# Antibody substitutions against a DUF1499 protein

A lone tryptophan on a strand is the largest residue in this site, a patch of strands, loops and helix on a DUF1499 domain-containing protein from Alphaproteobacteria. The binder is an antibody Fv.

Target: MPTASGIVDEPGGARGFLPMADAGAGLDRLAALVEATPRATRLAGSVDEGRITWVVRSAVWGFPDYVTAEAGPEGLAVWSRLRYGRSDLGMNRARLEAWFARL

Starting design: VH: QVQLQQPGAELVRPGASVKLSCKASGYTFTDAYMNWFKQRPDQGLEWIGRIIPDTGRIHYNQKFKDKAILTVDRSSSTAYMQLSSLTSEDSAVYYCTRHDVPYGSPGGKEYWGQGTSVTVSS VL: DVVMTQTPLSLPVSLGDQASISCRSSQTLKNFLGLTYLHWYLQKPGQSPKLLIYKVSNRYSGVPDRFSGSGSGTDFTLKISRVEAEDLGVYFCSQSSRLPITFGGGTKLEIK

Structure prediction before any mutation:
């Protein structure tokens, strides 16, 4: 897994890391971006707890993806993955790339 | 170069409050978490919480939420911890620390103050 | 809270011996990126703790290569290949993977 900025693919998902001194502020900014995404709902967590999980559903079939972000000692860790299946057609990576570009 | 200066000792009475200082020098005060730890001889080290000087954001250990208040004064590069309603269980050495992120990078270093010994005595 | 359990509590050695200290966490310290924020500190009498090993196995600046850390998940080990007099003191493991930050109870490395 990266210790510098980067995104790593996995079956059905992607994991990203963004180094930063104030990962709590990063988590707060990420929450605003995720919660502005269509069909995204916070399931658990808060900035104060340092970890948040969302579900993001597809438009047509409503298939859930889970997004978990955690403010760690070296930066912000984010995991975006399908609930079901193994292939996301690069969707989770693309999602993380778009969000990281705006952080 | 980087120094975290703490008073060596504080003697206080039960029920009082004390405000412990941690003056930072030799680096940019706003870049890193300032952590506070409590150490008693028989109970090891406990994390009290941390504050980010730039934003003022605080994360408390729930155990200390009603005991400690963390603040910063950016103009004097000083972090403070106020302890209230003191009892003998609050007698300990209290450390402030600075930790740069990420670990191992240039400037990614960890610094500890020398500690303030607080004695709560009737 | 993540409970950190260190063994042994006291470790008597002769100078030049190898020493090994164990730390176990009540939960995995590996996050979903595979990063593990398990650290080792040495505290000498009258001093503040000093960082030795960060993120399981990385030696902090100025730490001699006779110190090594290993482990994963919940089980971690600090080893000293040849103990020197300056290594005596109390060793703590610490985790910062999850808040609150927690420490082991300490291991006193002392001369037999």
């Amino acid at each position: 897994m990266p210790t510098a900025s980067g995104i790593v693919d996995e079956p059905g998902g992607a994991r990203g890391f963004l180094p930063m001194a104030d990962a709590g502020a990063g988590l707060d900014r990420l929450a605003a971006l995720v919660e502005a995404t269509p069909r995204a709902t916070r399931l658990a967590g808060s900035v104060d707890e340092g970890r948040i999980t969302w579900v993001v559903r597809s438009a047509v079939w409503g298939f859930p993806d889970y997004v978990t972000a955690e403010a760690g000692p070296e930066g912000l860790a984010v995991w975006s993955r399908l609930r079901y299946g193994r292939s996301d057609l690069g969707m989770n990576r693309a999602r993380l790339e778009a969000w990281f570009a705006r952080l | 170069q980087v120094q975290l200066q703490q008073p060596g000792a504080e003697l206080v009475r039960p029920g009082a409050s004390v405000k412990l200082s941690c003056k930072a020098s030799g680096y940019t005060f706003t870049d890193a978490y300032m952590n506070w730890f409590k150490q008693r001889p028989d109970q090891g080290l406990e994390w009290i919480g941390r504050i980010i000087p730039d934003t003022g954001r605080i994360h408390y250990n729930q155990k200390f939420k009603d005991k400690a208040i963390l603040t910063v004064d950016r103009s004097s590069s000083t972090a403070y911890m106020q302890l209230s309603s003191l009892t003998s269980e609050d007698s300990a050495v209290y450390y402030c620390t600075r930790h740069d992120v990420p670990y191992g990078s240039p400037g990614g270093k960890e610094y500890w103050g020398q500690g303030t010994s607080v004695t709560v005595s009737s | 809270d993540v409970v950190m359990t260190q063994t042994p509590l006291s470790l008597p050695v002769s100078l030049g011996d190898q020493a090994s200290i164990s730390c176990r966490s009540s939960q995995t310290l590996k996050n979903f990126l595979g990063l593990t924020y398990l650290h080792w500190y040495l505290q000498k009498p009258g001093q503040s703790p000093k960082l030795l090993i960060y993120k399981v196995s990385n030696r902090y600046s100025g730490v001699p290569d006779r110190f090594s850390g290993s482990g994963s998940g919940t089980d971690f080990t600090l080893k000293i290949s040849r103990v020197e007099a300056e290594d005596l003191g109390v060793y703590f493991c610490s985790q910062s993977s999850r808040l609150p930050i927690t420490f082991g109870g300490g291991t006193k490395l002392e001369i037999k």

Every structure and binding effect here is a prediction from computer-built interfaces, not a measurement. Each mutant is compared with the template, the best design so far. Binder residues carry VH or VL and are numbered sequentially along each chain; all other residues are the target's.

## VL K55R

Q: VL K55, in CDR-L2, has no reliable contacts, because the starting design has no settled position on the target. What does VL K55R do to affinity?

A: Predicted affinity decreases, and the template stays. Arginine keeps the positive charge but leaves the placement uncertain, so no contact explains the drop.

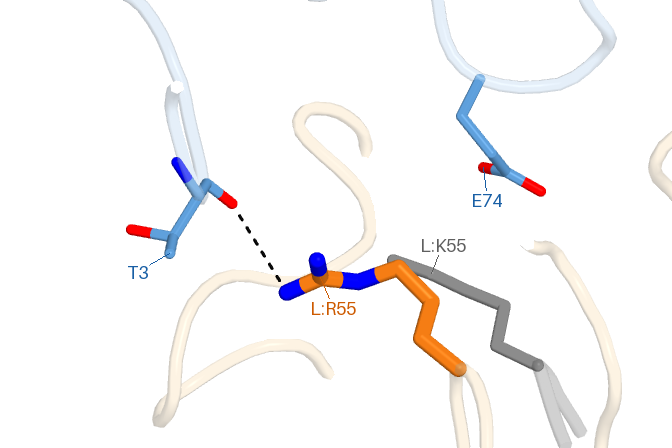
VL K55R near target T3 and E74, with the old side chain gray, the new one orange and target residues blue. The close-ups each come from a single predicted structure, whose polar contacts are dashed; the description keeps to bonds found in a majority of the models.

## VL L35Q

Q: VL L35, in CDR-L1, also has no dependable contacts yet. Does VL L35Q make the binder stickier?

A: Yes, it is predicted to be stickier, and it becomes the template. A well-defined complex appears, with glutamine lying against F17 and hydrogen-bonding to the backbone of P2. Leucine's side chain cannot form that bond, which may help fix the loop in place.

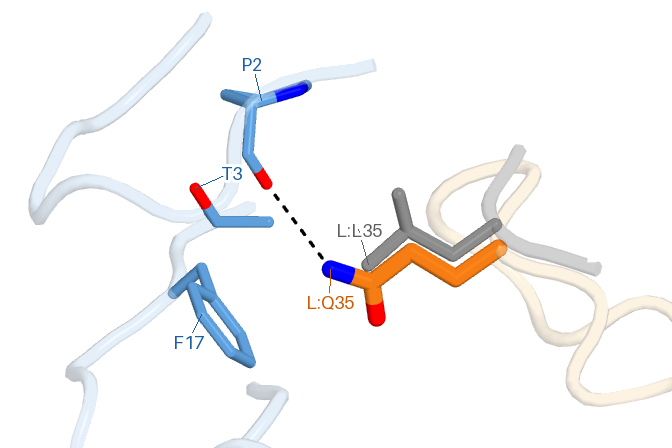
VL L35Q with target P2, T3 and F17.

## VL F32Y

Q: VL F32, in CDR-L1, rests against T68, A77, V78 and W79, and its backbone hydrogen-bonds to R15. Is the binder worse after VL F32Y?

A: Yes, predicted binding is far worse, and the substitution is dropped. The model can no longer place the antibody reliably. The added hydroxyl may lack room or a polar partner on this largely nonpolar strand surface.

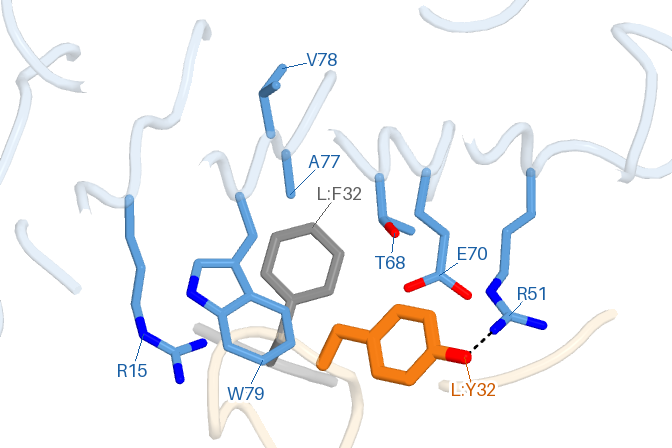
VL F32Y with target R15, T68, A77, V78 and W79.

## VH Y103D

Q: VH Y103, in CDR-H3, leans on E74 and hydrogen-bonds to it through the backbone. Tighter or looser after VH Y103D?

A: Much looser in the prediction, with no settled complex, so tyrosine stays. Aspartate removes the ring and brings a negative charge toward a glutamate, and either change could be costly.

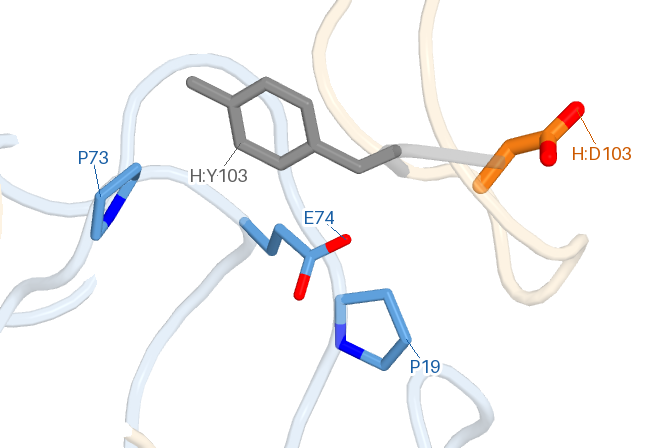
VH Y103D laid onto the template's pose, with target P19, P73 and E74.

## VL F32S

Q: VL F32 still covers T68, A77, V78 and W79. If we make VL F32S, do we lose affinity?

A: Yes, computed affinity falls sharply, and the template is unchanged. The binding position becomes uncertain. Serine is probably too small to cover the patch. Together with the tyrosine result, this suggests a need for a large ring with no polar tip.

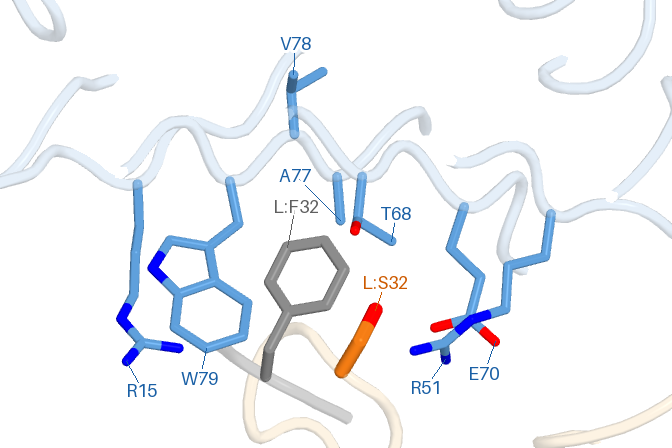
VL F32S laid onto the template's pose, with target R15, T68, A77, V78 and W79.

## VL Q35H

Q: VL Q35 touches F17 and hydrogen-bonds to the P2 backbone. How does VL Q35H affect affinity?

A: Predicted affinity decreases greatly, so glutamine stays. No reliable arrangement remains. Histidine can donate a hydrogen bond, but its rigid ring may not reach the backbone as the flexible amide does.

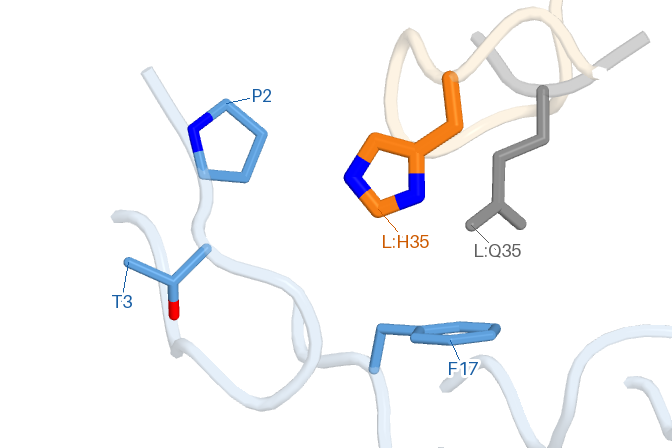
VL Q35H with target P2, T3 and F17.

## VL S96N

Q: VL S96, in CDR-L3, only grazes P73. Is the binder stickier with VL S96N?

A: Yes, the model finds it stickier, and this mutant is the new template. Asparagine sits against P73, probably filling space that serine leaves open. Elsewhere, VH T55 and VH R57 come to rest on D22, so some of the gain may be indirect.

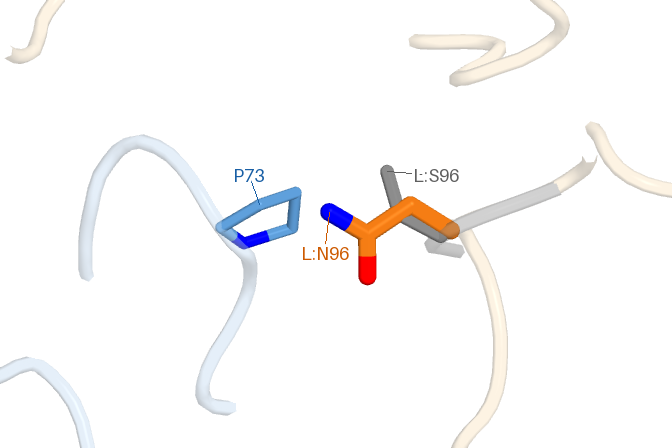
VL S96N with target P73.

## VH Y103W

Q: VH Y103 contacts E74 through packing and a backbone hydrogen bond. Does VH Y103W make a worse binder than the template?

A: No, it is predicted to bind about the same, and tyrosine is retained. Tryptophan keeps both interactions with E74. At D22, VH Y33 gains a hydrogen bond, while VH T55 loses its bond and both it and VH R57 lose their packing. Unlike aspartate, either aromatic residue seems to suit this position.

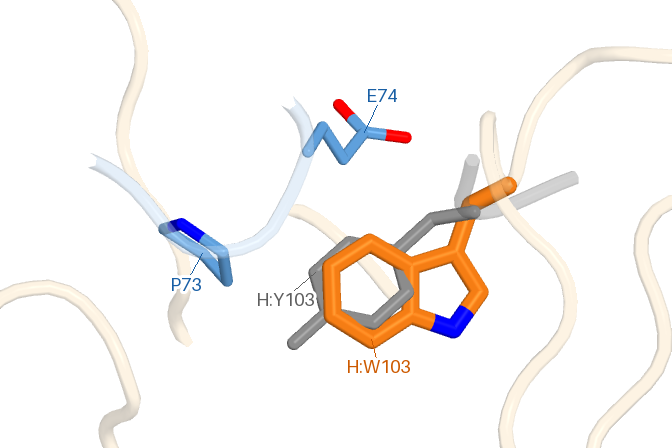
VH Y103W with target P73 and E74.

## VL Y37K

Q: VL Y37, in CDR-L1, lies against P73 and E74 and hydrogen-bonds to E74. Is binding tighter or looser with VL Y37K?

A: Predicted binding is far looser, and the mutant is set aside. Its placement is no longer dependable. Lysine could in principle pair with E74, but a thin, flexible chain probably cannot replace a flat ring against this loop.

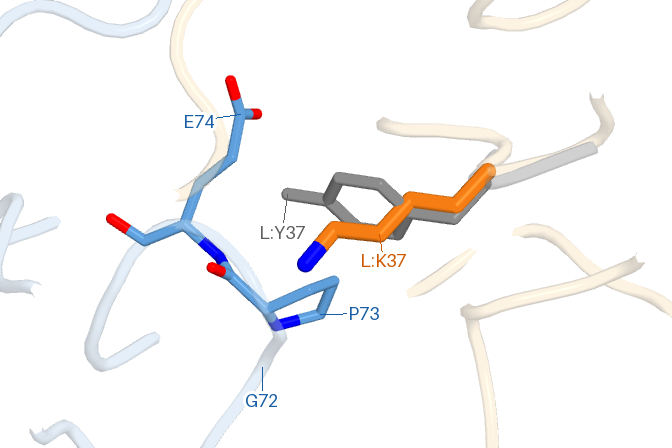
VL Y37K laid onto the template's pose, with target G72, P73 and E74.

## VL K55H

Q: In the current template, VL K55 touches E74 and forms a salt bridge with it. Do we lose affinity by making VL K55H?

A: No, we gain predicted affinity, and the substitution is carried forward. Histidine hydrogen-bonds to E74 and packs against both it and T3. The gain comes even though VL Y37 loses its hydrogen bond to E74 and VH T55 its packing on D22. A compact ring may fit here better than a long cation, although arginine was tried only before the complex had settled.

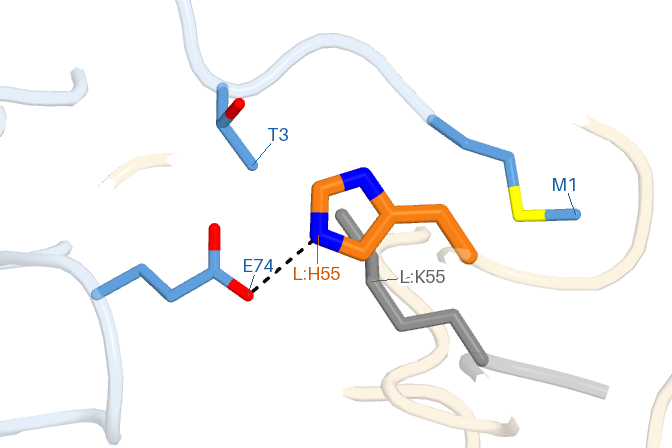
VL K55H with target M1, T3 and E74.

## VL L33V

Q: VL L33, in CDR-L1, touches R15, F17 and A77. What is the effect of VL L33V on affinity?

A: There is no discernible effect on predicted affinity, and leucine stays. The shorter valine reaches only A77, which suggests that leucine's contacts with R15 and F17 add little.

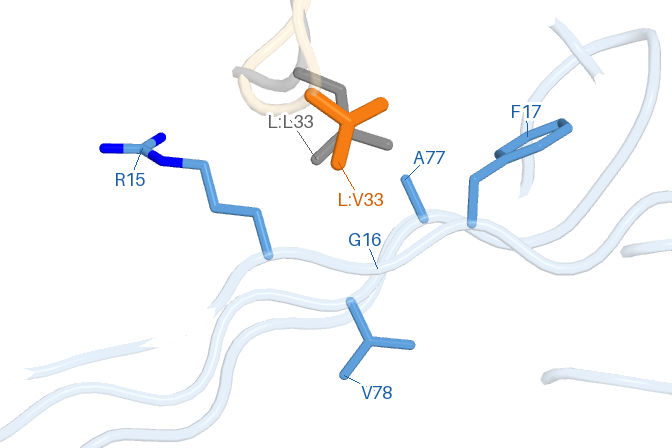
VL L33V with target R15, F17 and A77.

## VH Y33V

Q: VH Y33, in CDR-H1, rests on A21 and hydrogen-bonds to its backbone. Does VH Y33V give a stickier binder?

A: Yes, it is modelled as stickier and takes over as the template. Valine gives up the hydrogen bond but still touches A21. VH I52 now meets A21, VH T55 packs against D22 again and VH H99 reaches E74, while VL H55 loses its packing on E74. Removing the bulky ring may let the VH loops settle closer.

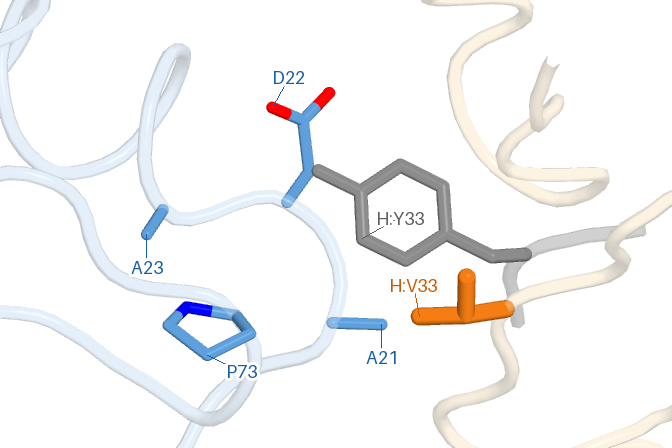
VH Y33V with target A21, D22, A23 and P73.

## VL Q35I

Q: VL Q35 still bonds to the P2 backbone and lies against F17. Is the binder worse than the template after VL Q35I?

A: Yes, it is predicted to bind worse, so glutamine is kept. Isoleucine contacts T3 and F17 but makes no hydrogen bond, and VL Y37 loses its contact with T3. Nonpolar packing apparently cannot make up for the bond to P2.

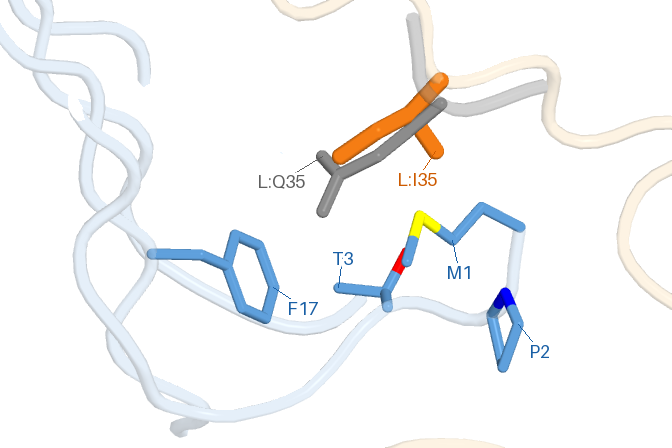
VL Q35I with target P2, T3 and F17.

## VL Q35E

Q: VL Q35 keeps its contacts with P2 and F17 in the template. Does VL Q35E tighten or loosen binding?

A: It greatly loosens predicted binding and is not adopted. The complex loses its defined arrangement. Glutamate has nearly glutamine's shape, but it is charged and cannot donate a hydrogen bond to a backbone carbonyl. All the variants here are consistent with a need for a neutral, flexible donor.

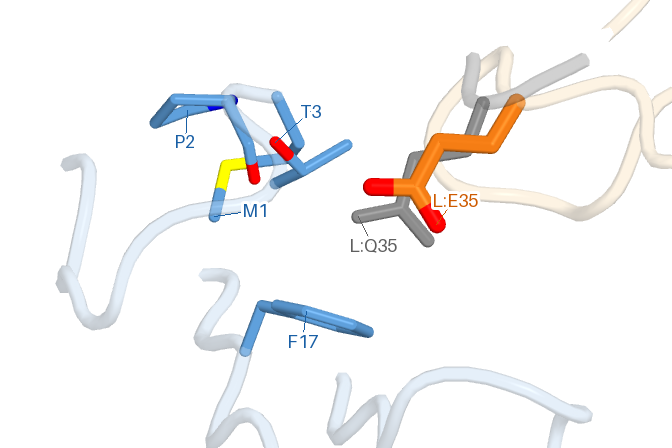
VL Q35E with target P2, T3 and F17.

## VH V101F

Q: VH V101, in CDR-H3, sits against M20, A21 and E74. If we make VH V101F, does affinity fall?

A: Yes, predicted affinity falls steeply, and valine stays. Phenylalanine touches only E74. VH H99 and VH P102 lose their packing on E74, and VH Y103 loses its backbone bond to it. New contacts of VH P102 with A4 and VL H55 with E74 do not compensate. The ring is probably too large and displaces CDR-H3.

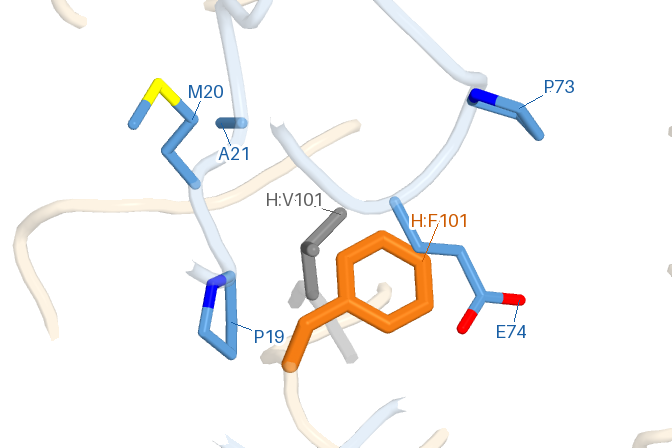
VH V101F with target M20, A21, P73 and E74.

## What this target wants

The best design combines VL L35Q, VL S96N, VL K55H and VH Y33V. It is predicted to bind far better than the starting design, with a well-defined interface.

Final design: VH: QVQLQQPGAELVRPGASVKLSCKASGYTFTDAVMNWFKQRPDQGLEWIGRIIPDTGRIHYNQKFKDKAILTVDRSSSTAYMQLSSLTSEDSAVYYCTRHDVPYGSPGGKEYWGQGTSVTVSS VL: DVVMTQTPLSLPVSLGDQASISCRSSQTLKNFLGQTYLHWYLQKPGQSPKLLIYHVSNRYSGVPDRFSGSGSGTDFTLKISRVEAEDLGVYFCSQNSRLPITFGGGTKLEIK

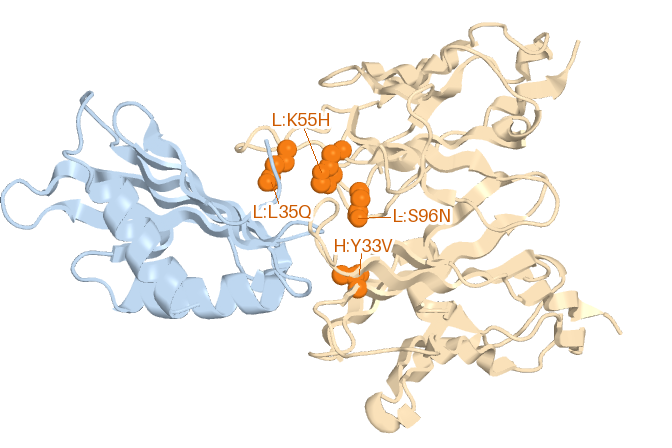
The whole final complex, with the target pale blue, the binder pale orange and side chains that differ from the start as orange spheres.

On the target's strands, the predictions favor phenylalanine at VL 32, covering T68, E70, A77, V78 and W79, while VL 33 accepts leucine or valine. Near the N-terminus, they favor glutamine at VL 35, bonding to the P2 backbone beside F17.

Around P73 and E74, they favor tyrosine at VL 37, histidine at VL 55, asparagine at VL 96 and an aromatic residue at VH 103. Beside A21, valine is preferred to a large ring at both VH 33 and VH 101. VH T55 and VH R57 supply a hydrogen bond and a salt bridge to D22, though neither position was varied.

The predictions argue against tyrosine or serine at VL 32, against histidine, glutamate or a nonpolar side chain at VL 35, and against aspartate at VH 103. They also discourage relying on positive charge to engage E74, since rings do better than lysine at both VL 37 and VL 55.